# A minibinder against a YdhG-like domain

The chemical problem at this site was one of mixed character. Tyrosines and an isoleucine offered greasy surfaces, but tyrosine hydroxyls, backbone groups and several charged side chains lay among them. A binder had to cover the first without stranding the second.

The target was a YdhG-like domain-containing protein from unclassified Candidatus Saccharibacteria, possibly a single domain of it. All structures and binding outcomes here were computer predictions, and none was measured.

Target sequence: MHPLRPKVENIDEYLKLFPSDTQEKLEQIRTLIKESAPDTTETISYAIPCYKLGKKPVIYFAGYEKHVGIYPLPHNIDEAFEKELSSYVAGKGTLKFMLDQPLPIALIKKVILHKYAEAARNT

Starting 66-residue minibinder: SAERERRIRAVARELAGENVGISLSMLTIFTVANLQEDVTDRQFREVRRIAREVLAEARREWRARQ

A model of the two together, with the target as the first chain:
Amino acid sequence: MHPLRPKVENIDEYLKLFPSDTQEKLEQIRTLIKESAPDTTETISYAIPCYKLGKKPVIYFAGYEKHVGIYPLPHNIDEAFEKELSSYVAGKGTLKFMLDQPLPIALIKKVILHKYAEAARNT
Amino acid sequence: SAERERRIRAVARELAGENVGISLSMLTIFTVANLQEDVTDRQFREVRRIAREVLAEARREWRARQ
């Protein structure tokens, strides 16, 4: 028997898997999504938090020991937006935000709105 | 360790089962996210290596079922 991590059914259950510092950052991201894209639906997909517009995934996010991640990177962004994101890009497809720093609220809102527009065009 | 490799393989297998069309890059990222560990570059490459094997097997099984 493999000791897999407990399956969660919703984001409230997911948050409880983490220490309070990580929970706080995840909750900030959750709040920003609800404010910026209020007609999206909260769910768990690939065992992590996901917001969808209809059937289309808009944004995924996850907690780690010392950071939080947002997935995937936004596509078709201009050079200025790319430069704003560049210090947060980790590997391929990840925006990484360290827990010991405040979240860049305005930048994350831009990412959410861009990814929402991506999903809305394809809905 | 053998136990850690089994855990990585089990997680990757479960996630690939949701959609065999998932890219290796995203399967690796989501597998690491589900381990909830801050992994080194070496550990990330180990997860990717295992995920590649898992995804190839899952796709072969999907094709066999049509």

Each variant was made from, and compared with, the best design so far, called the parent. Mutations were always in the binder, and residues on the other chain are marked "target".

## Helix 2 and the aromatic face

The first mutation was I29->Y, at a helix 2 residue that rested against target Y71. For predicted binding, it was a non-event. The tyrosine kept that contact and reached target G93, hydrogen bonding to its backbone, while binder E18 found target S45. The additions brought no evident benefit, and I29 stayed.

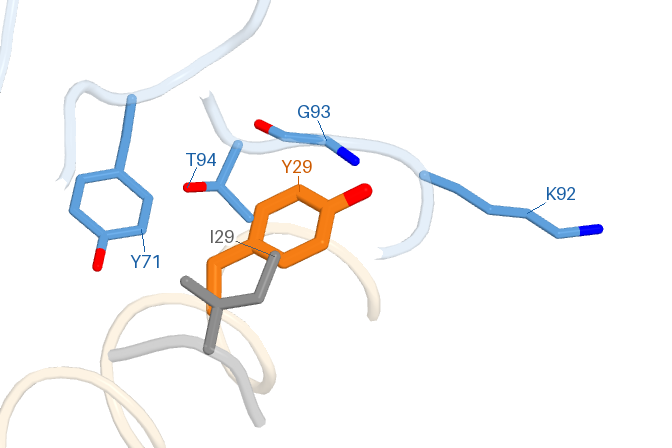
I29->Y with target Y71, K92, G93 and T94; close-ups show the old side chain in gray, the new one in orange and target residues in blue. Throughout, dashed lines are the polar contacts of just the one model drawn; only those that persist from model to model count as bonds in the text.

F30->W and V32->T were tried together. F30 sat against target Y46, I48 and Y60, whereas V32 only grazed target Y64. In summary, predicted binding went steeply downward. W30 added target Y71 and T32 remained peripheral, but binder E18 lost its hold on target Y46. The larger ring may have shifted the binder, though neither mutation was tested alone.

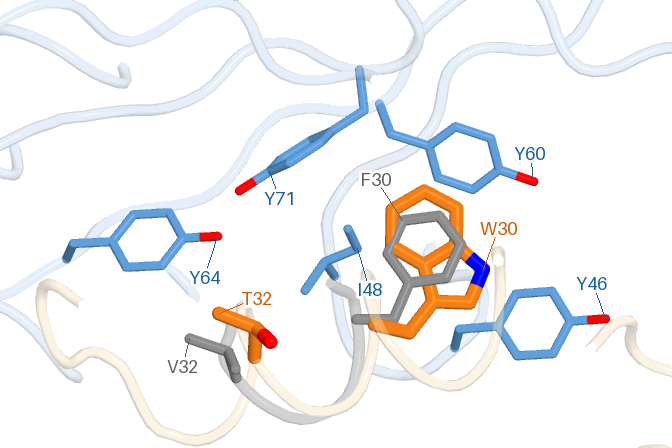
F30->W and V32->T with target Y46, I48, Y60, Y64 and Y71.

F30->I replaced the same ring, with its contacts to target Y46, I48 and Y60, by a branched aliphatic chain. The variant's modelled affinity was lower than the parent's. I30 reached only target Y46, although binder M26 now met target Y60. Isoleucine probably lacked the reach and flat face needed to span this patch.

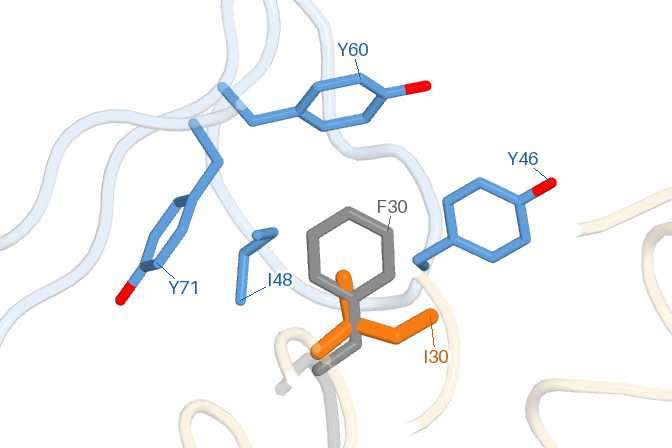
F30->I with target Y46, I48, Y60 and Y71.

## The loop after helix 2 and its neighbours

D38->P altered a loop residue that hydrogen bonded to target H67. This was a loss for predicted binding. Proline made no lasting contact, and the salt bridge from binder E14 to target K7 disappeared, while binder V11 met target L4. Proline's rigid backbone may have reshaped the loop, besides removing a polar group.

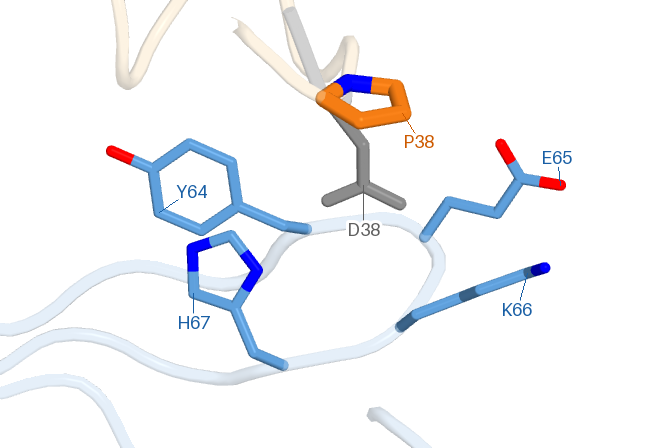
D38->P with target Y64, E65, K66 and H67.

Next door, E37->L changed a residue that only skimmed target Y64. The direction of computed binding was upward, and this variant became the parent. L37 was equally marginal, but F44 in binder helix 3 now lay against target K92, and binder D38 let go of target H67. That hydrogen bond was apparently dispensable, and the leucine's own contacts did not explain the gain.

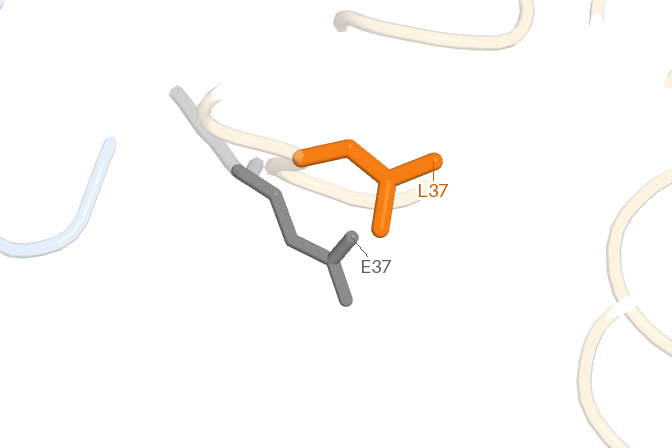
E37->L, with the old binder laid onto the new pose and no target residue near enough to draw.

A33->M lengthened a small helix 2 side chain that touched target Y71. Compared with the parent, predicted affinity was far lower. No reliable pose emerged, so the new contacts were unknown. A plausible reading was that methionine needed more room than the target left here.

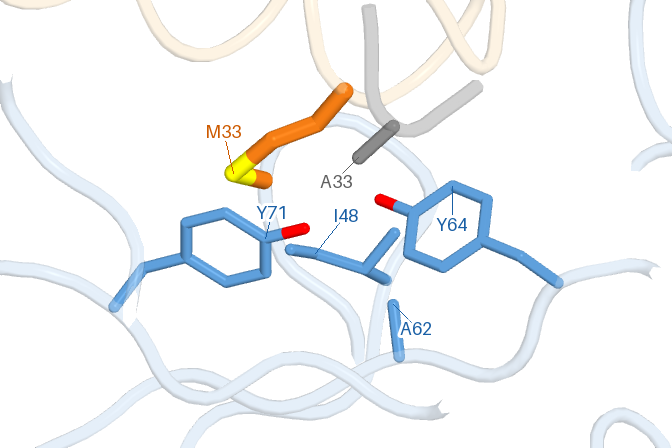
A33->M with target I48, A62, Y64 and Y71.

## Helix 1 and the target Y64 side of helix 2

E14->W removed a helix 1 glutamate that formed salt bridges with target R5 and K7. It amounted to a non-event for modelled binding and was not kept. The tryptophan lay against target H2, P3 and A47. Elsewhere, binder V39 and F44 reached target A90 and G91, while several contacts lapsed, including a salt bridge from binder D38 to target K96. New packing may have roughly offset the lost charge pairs.

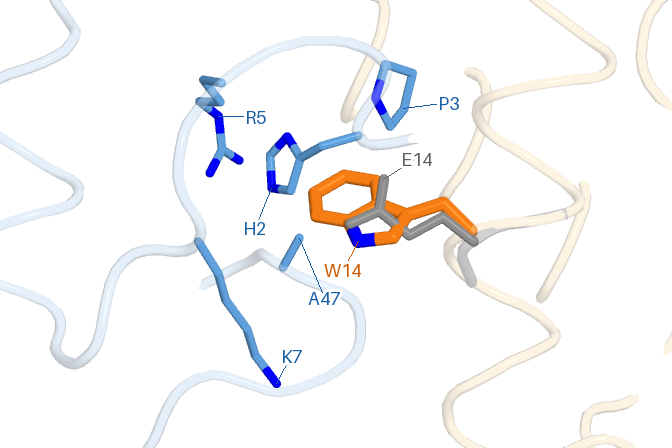
E14->W with target H2, P3, R5, K7 and A47.

V32->Y put an aromatic ring where valine had brushed target Y64. Predicted binding moved sharply downward. The tyrosine made no better contact. Binder N34 lost target R5, which met binder A33 and Q36 instead, and the salt bridge to target K96 broke. The bulky ring seemed to disturb the seating of helix 2 without finding a partner.

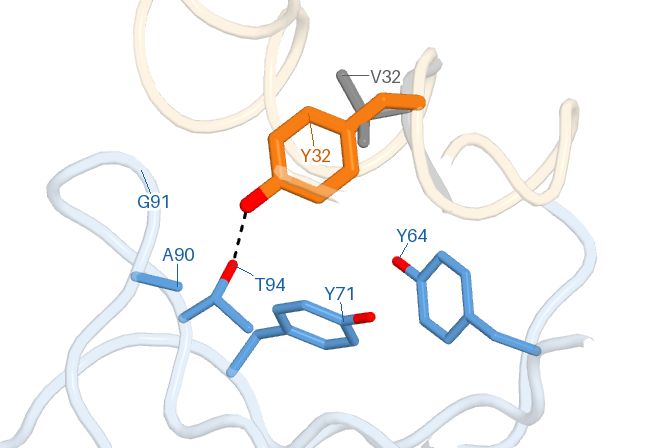
V32->Y with target Y64, Y71, A90, G91 and T94.

R7->E and E18->D came together in helix 1. R7 had no persistent contact, while E18 leaned on target Y46 and hydrogen bonded to its backbone. The variant's expected affinity fell below the parent's. Neither new residue held the target, and binder N19 and Q36 lost packing on target Y46 and F18, respectively. Aspartate was probably too short, though the charge reversal at position 7 could have contributed.

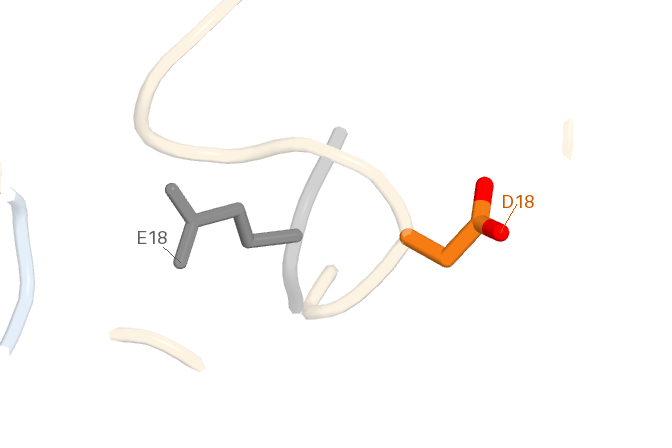
E18->D, with the old binder laid onto the new pose and no target residue close enough to show.

A33->V returned to the alanine beside target Y71. It was a gain for predicted binding and was carried forward. Valine kept that contact, binder E18 added packing and a hydrogen bond with target S45, and binder M26 met target Y60, although Q36 left target F18. A compact branched side chain probably filled space that alanine left empty and methionine overran.

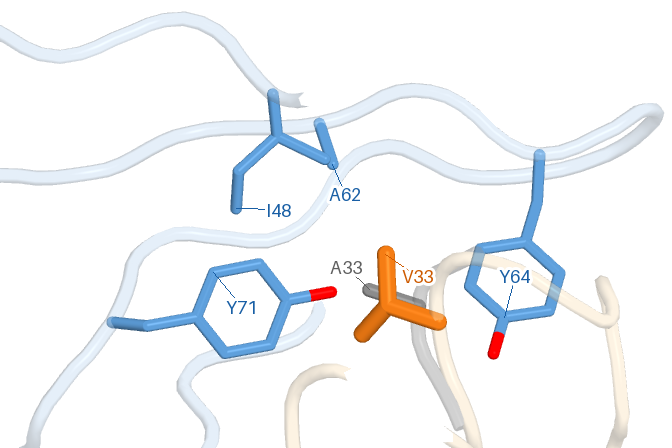
A33->V with target I48, A62, Y64 and Y71.

V32->L and L37->V swapped two residues that each made a backbone hydrogen bond to target Y64 in this parent. Overall, computed binding moved upward, and the double variant became the parent. V37 retained its bond, while L32 only grazed the tyrosine. The contacts offered no explanation. Leucine suits a helix better than valine, which may have helped, but the credit could not be divided.

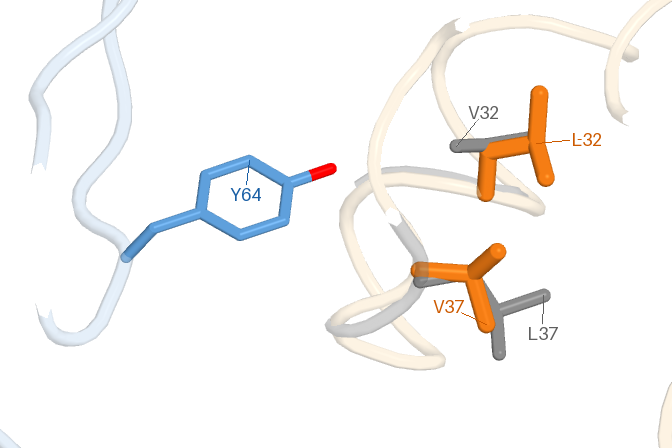
V32->L and L37->V with target Y64.

## Around target Y46

E18->I replaced a glutamate that packed against target S45 and Y46, hydrogen bonding to the serine and to the tyrosine's backbone. Modelled affinity was lower than the parent's. Isoleucine still touched target Y46 but could make neither bond. Binder F30 also lost target Y71, though E14 regained target K7. Nonpolar contact alone seemed a poor substitute for the carboxylate.

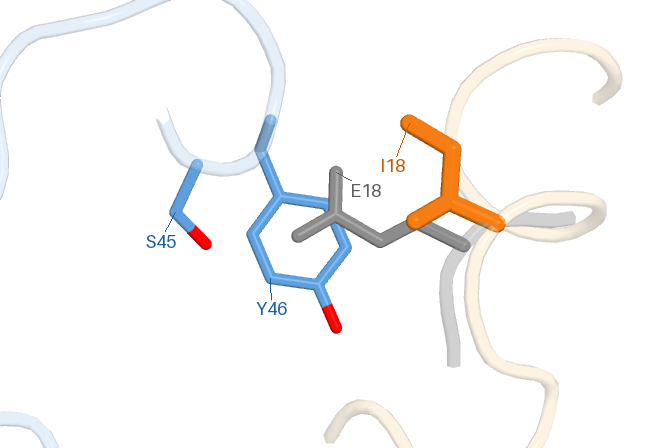
E18->I with target S45 and Y46.

I22->F and F30->L were combined. I22, in the loop after helix 1, touched target Y46, and F30 by now spanned target Y46, I48, Y60 and Y71. The pair was a large loss for predicted binding. F22 stayed on target Y46, but L30 kept only Y46 and I48 of its partners. Binder E18 traded its hydrogen bonds for a salt bridge with target R5. The shrunken footprint recalled F30->I, although F22 may have shared the blame.

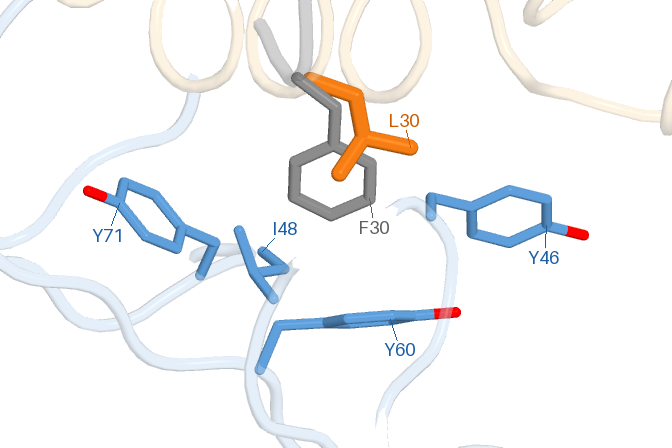
F30->L with target Y46, I48, Y60 and Y71.

N19->F changed a loop asparagine that hydrogen bonded to target Y46. Predicted binding went in neither direction, and the parent stood. The phenylalanine scarcely reached the tyrosine, suggesting that the original bond contributed little.

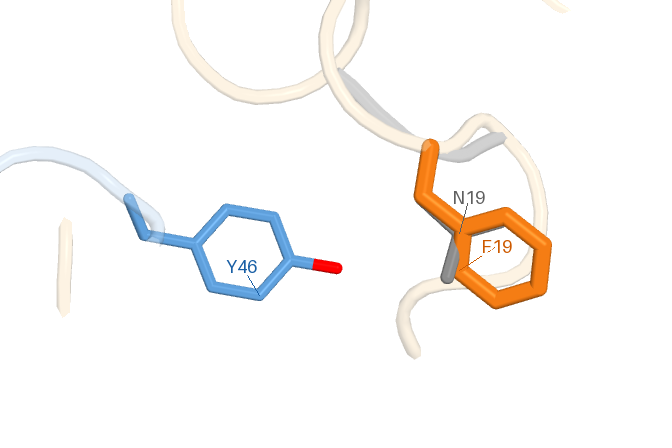
N19->F with target Y46.

N34->E altered the helix 2 residue that hydrogen bonded to the backbone of target Y46. The variant's computed affinity was far below the parent's. E34 lay against target L4 instead, and helix 1 picked up contacts with the target's N-terminus. Binder N19, F30 and Q36 lost links to target Y46, Y71 and G63, respectively. Asparagine's amide can donate a hydrogen bond and a carboxylate cannot, which may explain the rearrangement.

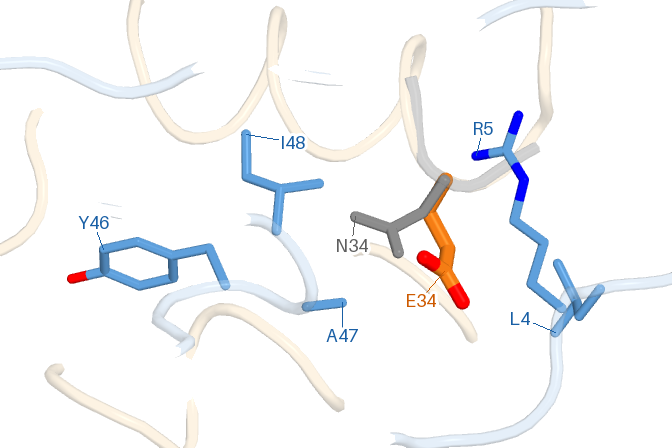
N34->E with target L4, R5, Y46, A47 and I48.

L32->M and N34->D paired a change at the fringe of target Y64 with another at the residue bonded to the target Y46 backbone. Together they were a heavy loss for predicted binding. M32 made a backbone hydrogen bond to target Y64, but D34 only brushed target L4, R5 and A47. Aspartate is nearly asparagine's size, so the lost amide or added charge was the likelier cause, though M32 was not tested separately.

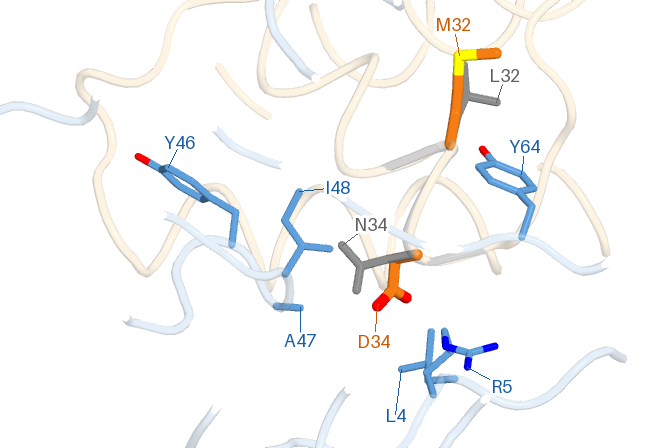
L32->M and N34->D with target L4, R5, Y46, A47, I48 and Y64.

E18->K and I22->M changed two residues that packed against target Y46, with E18 also hydrogen bonding to its backbone and to target S45. The modelled trend in binding was strongly downward. M22 preserved its contact, but K18 hardly met the target, and binder F30 slipped off target Y71. Lysine cannot accept hydrogen bonds as glutamate does, a likely cause that the double mutation could not isolate.

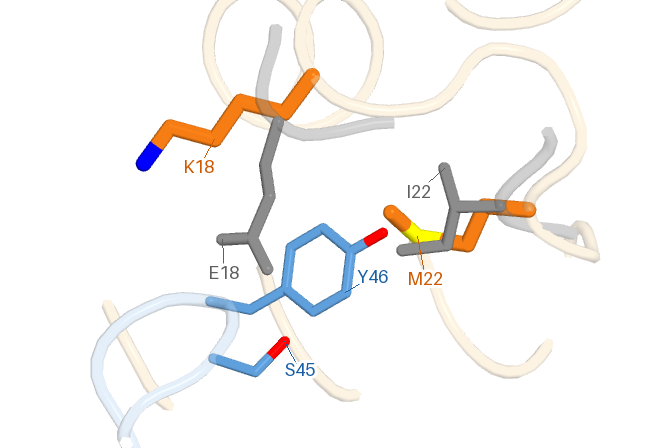
E18->K and I22->M with target S45 and Y46.

## Beside target K96 and Y71

D38->E lengthened the loop aspartate that formed a salt bridge with target K96. Expected affinity was about the same as the parent's, so D38 stayed. Glutamate kept the bridge and also touched target H67. This position apparently accommodated either acid.

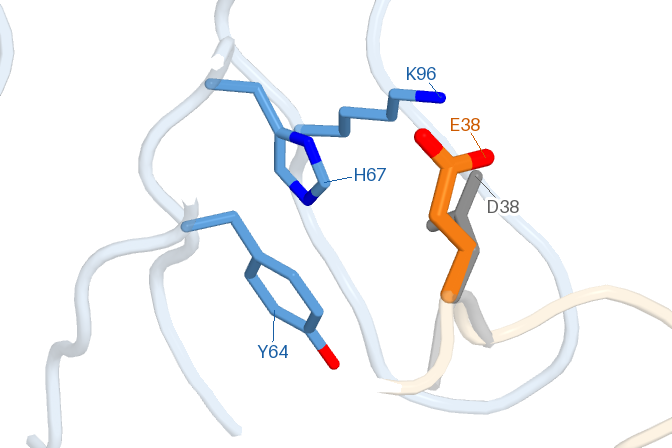
D38->E with target Y64, H67 and K96.

V33->L enlarged the valine nestled against target Y64 and Y71. It was a major loss for predicted binding. Leucine kept both contacts, added target A62 and made a backbone hydrogen bond to target R5. However, binder D38 left target K96 and came near the like-charged target E65, and binder F44 lost target K92. As with methionine, the side chain was probably too long, and it may have levered the neighbouring loop out of place.

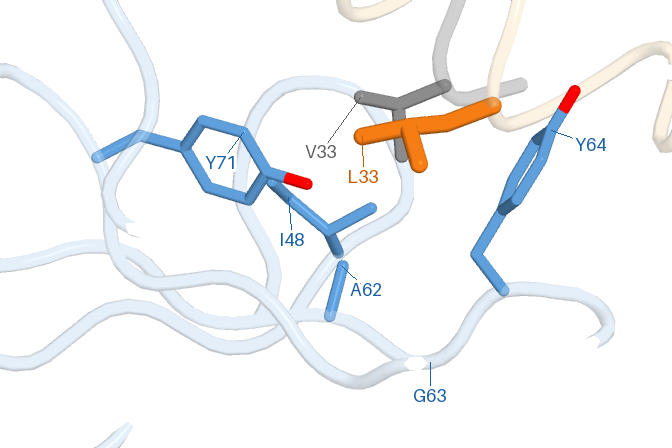
V33->L with target I48, A62, G63, Y64 and Y71.

## What the predictions favored

The best design carried V32->L, A33->V and E37->V, the last reached by way of leucine. Its predicted binding was far better than that of the starting design, and its interface was modelled with confidence.

Final sequence: SAERERRIRAVARELAGENVGISLSMLTIFTLVNLQVDVTDRQFREVRRIAREVLAEARREWRARQ

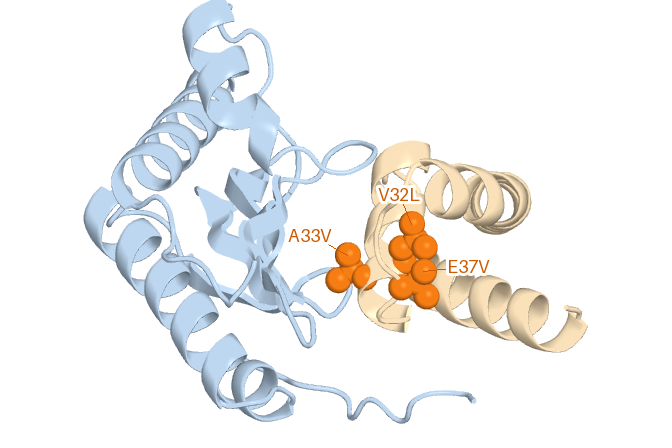
The whole final complex, with the target in pale blue, the binder in pale orange and side chains differing from the start as orange spheres.

The predictions favored a closely fitted nonpolar centre. Phenylalanine at binder position 30 spanned target Y46, I48, Y60 and Y71, and valine at 33 fitted against target Y64 and Y71. Binder L15, I22, M26 and I29 supplied surrounding packing. Beside this centre, the models preferred precise polar partners for the target Y46 backbone: a neutral asparagine at 34, and a full-length glutamate at 18 that also reached target S45.

At the edge, leucine at 32 with valine at 37 was the favored pair, and either acid at 38 could meet target K96. Positions 14, 19 and 29 each tolerated an aromatic replacement without predicted benefit.

The predictions argued against side chains longer than valine at 33, acids at 34, tyrosine at 32, proline at 38, and the replacements tried for E18 and F30, though several of these were tested only in pairs. Extra contacts were not enough to raise predicted affinity, especially when they displaced existing ones.